# A nanobody against the fructose-specific PTS IIA component

A histidine on a beta strand, flanked by a helix and several loops, is the most distinctive residue of this site on the IIA component of a bacterial fructose-specific phosphotransferase system. All structures and binding effects described here were computed, not measured.

Target: MIVSEEQLFLNQHLSTKAEVLAFIADKAAEIGITTNSAQVERDLWAREKEYATAVQQLIAIPHAKTEAISEAKLLFIRLVDPIDWESNEGFQAQAIFAILVPASEASQQHLKILSSVAVNLLEEAFQEQILTIQTEHELMNYLKDNLEGELI

Starting nanobody: QVQLVESGGGLVQPGGSLRLSCAASGSNFRIIYSGWYRQAPGKQRELVAHIVLDLGINYADSVKGRFTISRDNAKNTVYLQMNSLKPEDTAVYYCNEVSASGSSSGGRRSGRYNSWGQGTQVTVSS

The two are predicted to dock like this:
Amino acid sequence: MIVSEEQLFLNQHLSTKAEVLAFIADKAAEIGITTNSAQVERDLWAREKEYATAVQQLIAIPHAKTEAISEAKLLFIRLVDPIDWESNEGFQAQAIFAILVPASEASQQHLKILSSVAVNLLEEAFQEQILTIQTEHELMNYLKDNLEGELI
Amino acid sequence: QVQLVESGGGLVQPGGSLRLSCAASGSNFRIIYSGWYRQAPGKQRELVAHIVLDLGINYADSVKGRFTISRDNAKNTVYLQMNSLKPEDTAVYYCNEVSASGSSSGGRRSGRYNSWGQGTQVTVSS
Repeated sequence: MIVSEEQLFLNQHLSTKAEVLAFIADKAAEIGITTNSAQVERDLWAREKEYATAVQQLIAIPHAKTEAISEAKLLFIRLVDPIDWESNEGFQAQAIFAILVPASEASQQHLKILSSVAVNLLEEAFQEQILTIQTEHELMNYLKDNLEGELI
Repeated sequence: QVQLVESGGGLVQPGGSLRLSCAASGSNFRIIYSGWYRQAPGKQRELVAHIVLDLGINYADSVKGRFTISRDNAKNTVYLQMNSLKPEDTAVYYCNEVSASGSSSGGRRSGRYNSWGQGTQVTVSS
């Protein structure tokens, strides 16, 4: 499964983009997605520095191709308070879809994951739900029902 | 508001190639969806290819392997490289983009704009 309930983190008190990227890398290691959190964090920064990954107000999709993982994974973080994502558009981030893809198969799997999430982000109802659902269990059920089956 | 200008259409022989461009201009927006559609005479407009967030890509089955969509974020331009063109590809090609404008924390849902270009003709004929 590309996403599971243990990869959902609601009510997080993080204050900066740097803290969020470090959190993603640390959690990937804690739940067994990687044995090299430092590499994951470096790869997330490398992509972020090309063009900040805030895609609209309140939503960011930090992502990386990395040799540090063997399977594509999606983590979701929702912050208690929105934070500056340092984008040219001035978007803040509160709902964060973190996408990690193995370097060896990154192009096609990466595109499928981003496409599914981004298509759903065009829908107002999806935006409202990812910003407001109260528990990780409820959010997992919502994602199961609304994202492409190969992601769940 | 975002304005779209298509270019690159023309007359080409079967088997030939064309590259369509769609340049977006306007105020401070993030483009979240870019798509190429086409409409042949007497047919409904159909999706040819789209790119979402510069990475999520899909193609109509009829163009897979022959057409490539790409985006240059620095130029706010989306491209459609069309190779191995067939008479069936003859149509007016339209660029469509959806964008989001920036807002402060009070504007949860800033303006979303759905924009269309005026179209560029592609004719594949011997």

Numbering is sequential along each chain, with no antibody scheme. Edits always refer to the binder, and each candidate was compared with the parent sequence, the best design up to that point.

## CDR2 and the edges of the site

What G56S+R112P did, basically, was reduce predicted binding. Binder G56 had grazed target L111 and S115, while binder R112 had leaned on target L122 and hydrogen-bonded to its backbone. Proline cannot donate that bond, but with no reliable pose for the candidate, the cause remained uncertain.

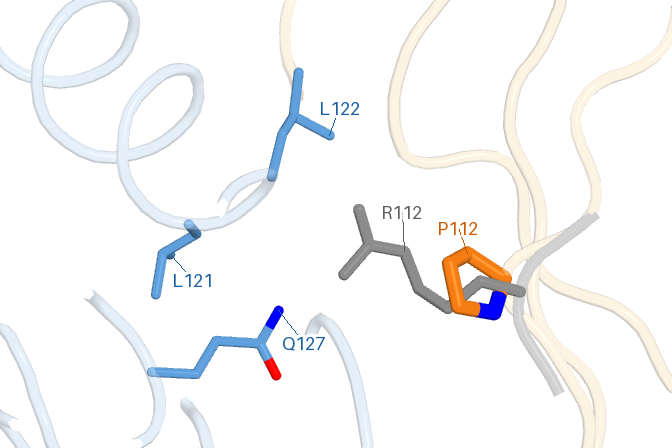
R112P near target L121, L122 and Q127, with the old side chain gray, the new one orange and target residues blue. In every panel, a dashed line is a polar contact in that particular model; the description keeps to bonds found in a majority of the models.

The R30T+G56K+S101G variant was predicted to lose affinity. Binder R30 had touched target Y51, V55 and E89 and bonded to the backbone of A54, whereas binder G56 and S101 had made only glancing contacts. Threonine's shorter reach was a plausible cost, though this candidate could not be placed reliably either.

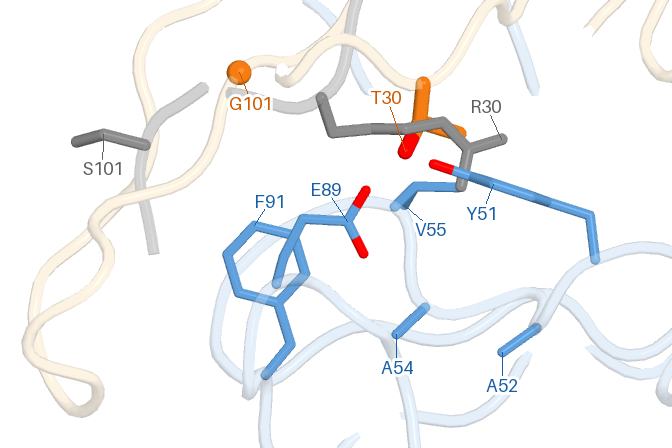
R30T and S101G with target Y51, A54, V55, E89 and F91.

With L55I+G56I+S104R, expected affinity increased, and this candidate became the parent sequence. Binder I55 kept leucine's contact with target H63 and added A64 and V101. Binder I56 settled against target L111 and L114, probably covering greasy surface that glycine had left open, while position 104 still had no steady partner.

The pose shifted too. Binder I32, Y33 and H50 gained contacts with target A118, V119 and S115, respectively, while binder R30 lost its packing against target E89 and binder R112 its backbone bond.

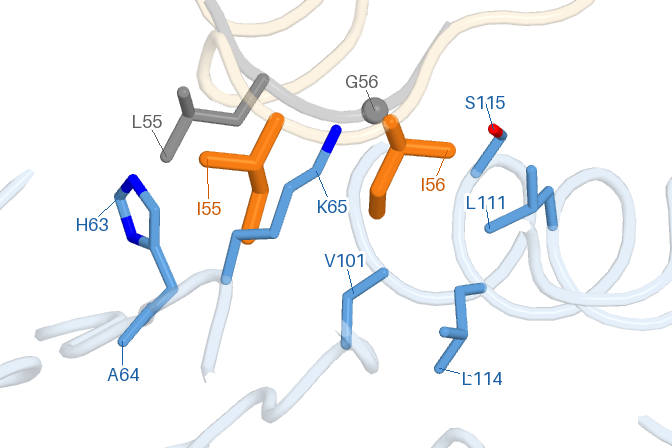
L55I and G56I with target H63, A64, V101, L111 and L114.

## The flanks of the interface

V98W+R109Y was evaluated for its effect on binding, and the prediction was unfavorable. Binder V98 had brushed target V119 and L122, and binder R109 had brushed target E124, but neither aromatic replacement found a lasting partner. The binder moved, perhaps to accommodate the bulk, and lost contacts with target V119, S115 and Q56.

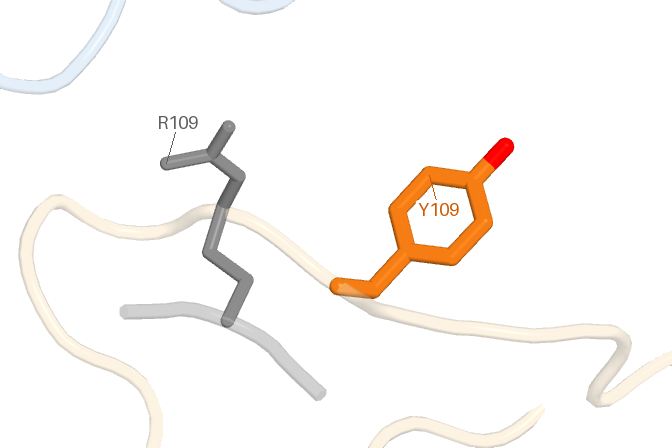
R109Y, with no target residue near enough to draw.

Once Y59P+R104D was introduced, the modelled interaction weakened. The backbone hydrogen bond from binder Y59 to target Q108 disappeared, possibly because proline constrains the backbone and lacks an amide hydrogen. Position 104 had no steady contact with either charge. The pose shifted, giving up contacts with target V119, S115 and A64.

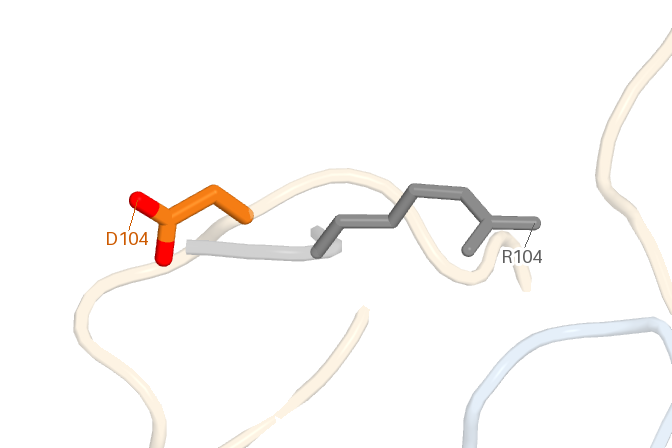
R104D, with no target residue within drawing range.

## The histidine and its neighboring loop

L53A+A100G sharply reduced predicted binding and left no trustworthy pose. Binder L53 had nestled among target I61, H63 and A118, with its backbone bonded to H63, and binder A100 had rested against target Q56. Both edits removed carbon from the interface, presumably leaving gaps.

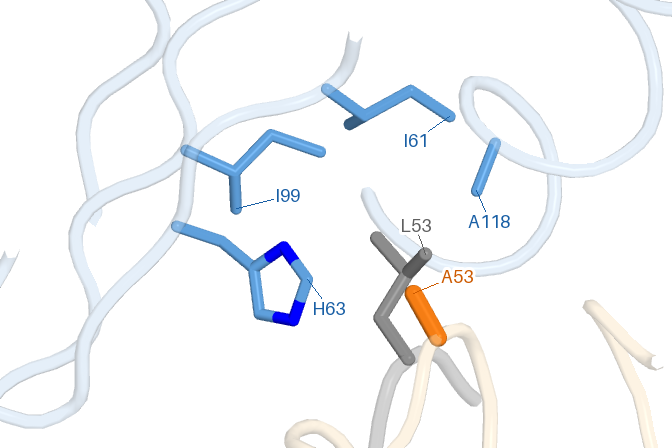
L53A with target I61, H63, I99 and A118.

The L53F+D54G variant was also predicted to lose much of its affinity, again without a dependable pose. Binder D54 had had no steady contact, so suspicion fell on the ring replacing leucine. With the alanine result, this suggested a pocket sized for leucine, although neither candidate changed position 53 alone.

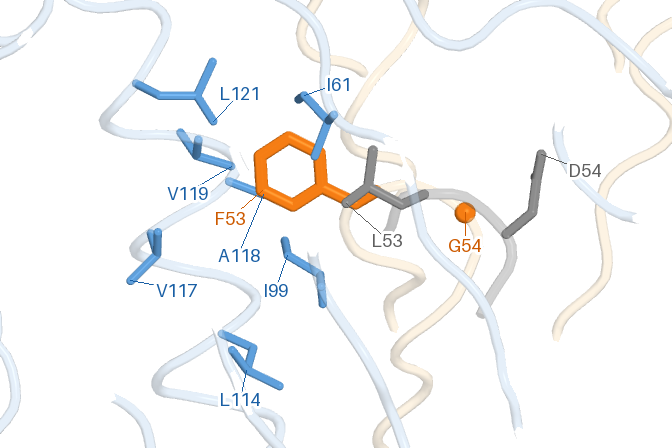
L53F and D54G with target I61, I99, L114 and A118.

With R30V+I56V, expected affinity fell steeply. In the parent sequence, binder R30 lay against target Y51, bonded to the backbones of A52 and A54, and formed a salt bridge with E89. Valine touched only target V55. Binder V56 kept target L111 and L114 and added S115, so the lost arginine network seemed the likelier cause, although the contacts of binder Y33 and H50 also went.

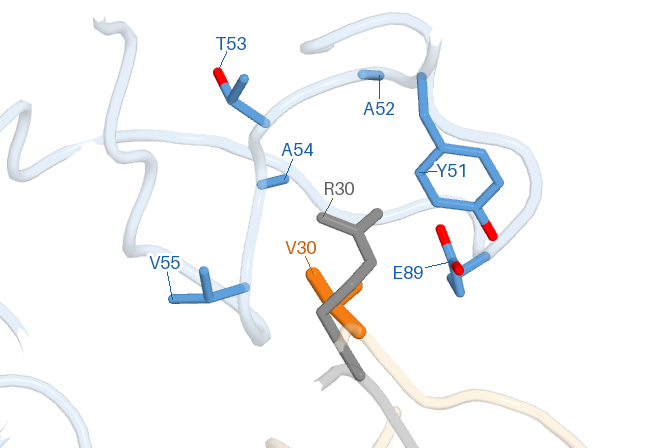
R30V with target Y51, A52, A54, V55 and E89.

## CDR3 and the target's loops

For G102I+S105N, the computed verdict on binding was favorable, and both edits entered the parent sequence. Glycine had only skimmed target F91, but isoleucine lay against both F91 and E89, a sensible use of a nonpolar side chain beside an aromatic ring. Position 105 had no steady contact before or after. Elsewhere, binder Y33 reached target I152 and binder N58 hydrogen-bonded to target Q108.

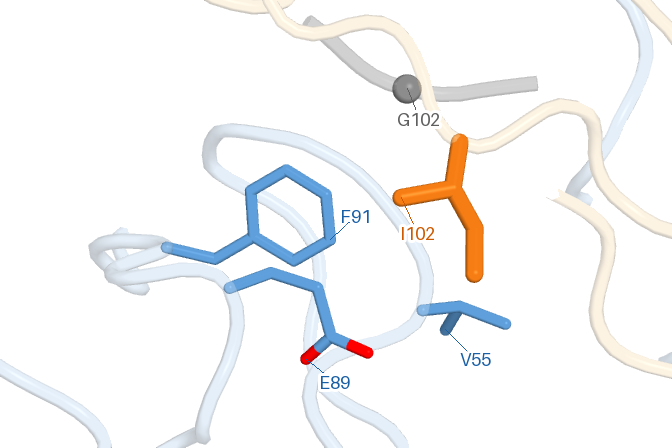
G102I with target V55, E89 and F91.

Once A100L+G111K was introduced, the predicted interaction weakened. Leucine kept alanine's contact with target L122 but exchanged Q56 for V55, and lysine lost glycine's backbone bond to target Q56. Binder N58 gained target K112 and S115, while binder I32 and Y33 lost nonpolar contacts. The loop may have needed small residues to lie close to the target.

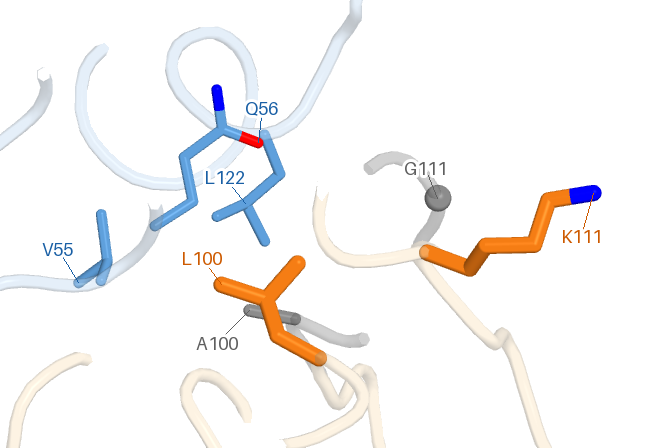
A100L and G111K with target V55, Q56 and L122.

What Y33W+R112L did was cut predicted binding severely, leaving no credible pose. Binder Y33 had touched target V119 and I152, and binder R112 had lain along target L122 and E123, forming a salt bridge with the latter. Leucine could not replace that charge, and tryptophan may have been too large.

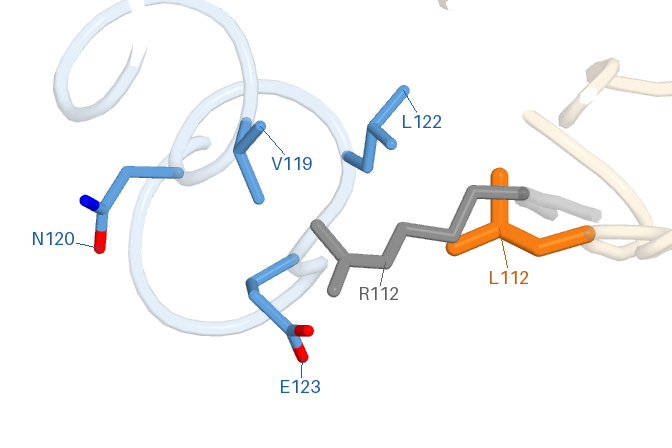
R112L with target V119, N120, L122 and E123.

## The target's S115 helix and nearby loops

The V52T+G106S variant was predicted to gain affinity and became the parent sequence. Threonine kept valine's contact with target S115 and added a hydrogen bond, apparently by offering a hydroxyl in nearly the same shape. Binder G106 had grazed target Q57, whereas serine had no steady partner. Binder I56 and N58 gained target S115 and K112, respectively, and binder R104 bonded to the backbone of target E89, while binder Y33 let go of target I152.

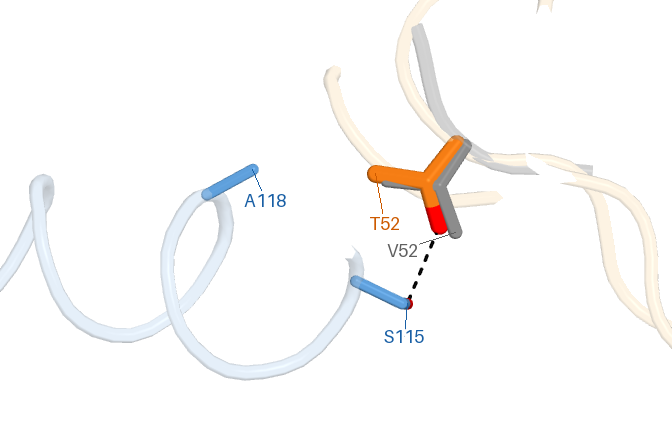
V52T with target S115 and A118.

With S110G+G111K, expected affinity decreased. Serine had only brushed target Q56, L122 and E124. The new glycine made a backbone bond to target Q56, but those from binder positions 111 and 101 were lost, as was the contact of binder L53 with target I61. Separating the like charges of binder D54 and target E50 evidently did not compensate. Both candidates carrying G111K had lost that position's bond, suggesting that the backbone there suited glycine.

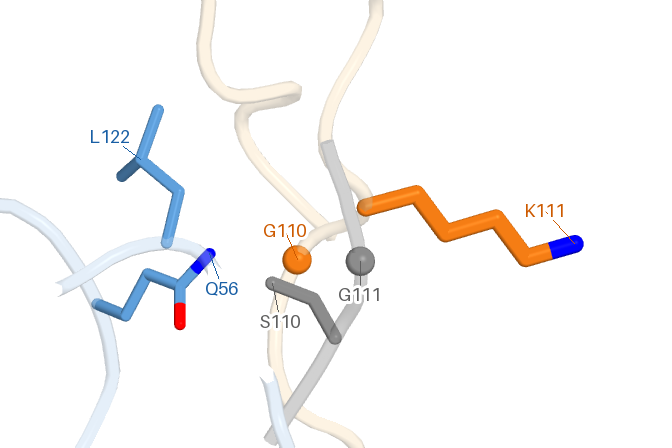
S110G and G111K with target Q56 and L122.

For T52Y+S101A, the computed verdict was strongly unfavorable. Tyrosine spread over target S115, A118, V119 and I152 but lost threonine's hydrogen bond, and alanine lost serine's backbone bond to target Q56. In the shifted pose, binder D54 gained a salt bridge with target R47, but contacts with target A52, V119 and K65 went. The ring may have pushed the binder out of register.

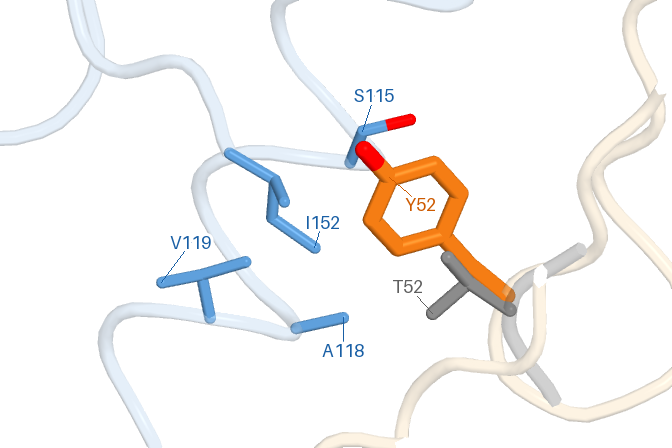
T52Y with target S115, A118, V119 and I152.

Once I32S+R104S was introduced, the modelled interaction weakened greatly. Binder I32 had joined target V55, A118 and L122, and binder R104 had bonded to the backbones of target E89 and G90. Neither serine held a steady contact, probably for lack of nonpolar bulk and reach. The pose shifted so that binder I31 took over target V55 and A118, while CDR2 lost contacts with target K65, S115 and Q108.

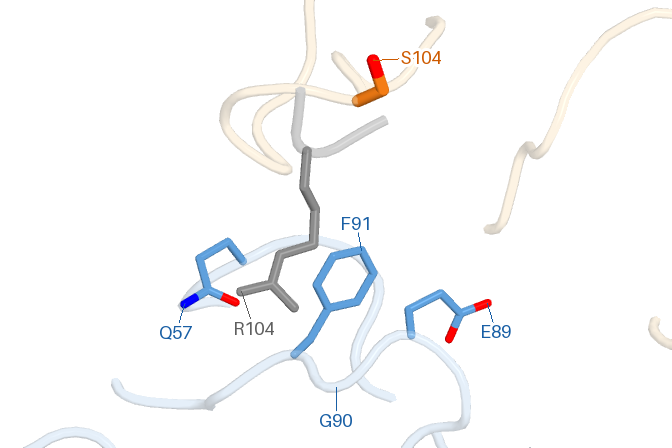
R104S with target Q57, E89, G90 and F91.

## What the target wants

The best design was the V52T+G106S candidate, which also carried L55I+G56I+S104R and G102I+S105N. It was predicted to bind far better than the starting nanobody, with a confidently modelled interface.

Final nanobody: QVQLVESGGGLVQPGGSLRLSCAASGSNFRIIYSGWYRQAPGKQRELVAHITLDIIINYADSVKGRFTISRDNAKNTVYLQMNSLKPEDTAVYYCNEVSASISRNSGRRSGRYNSWGQGTQVTVSS

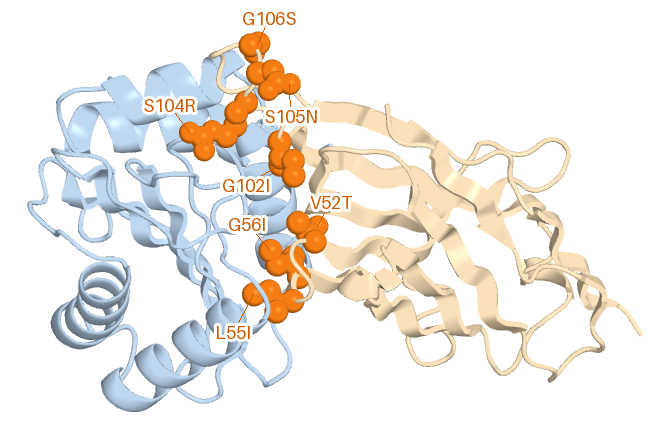
The final complex, with the target pale blue, the binder pale orange and side chains changed from the start as orange spheres.

Because edits came in groups, single-residue preferences remained inferences. The predictions favored a core of aliphatic binder residues: L53 and I55 around target H63, I56 against target L111 and L114, I32 between target V55 and L122, and I102 beside target F91. They also favored a small hydroxyl-bearing residue at binder position 52, facing target S115, and retained binder Y33 against target V119.

Around that core, they favored arginines at binder positions 30, 104 and 112, reaching the target's backbone or its acidic E89 and E123. Small residues at binder positions 100, 101 and 111 kept CDR3 against target Q56. The predictions argued against shortening those arginines, shrinking binder I32 or L53, introducing proline at binder positions 59 or 112, and putting larger aromatic side chains at binder positions 33, 52, 53 or 98.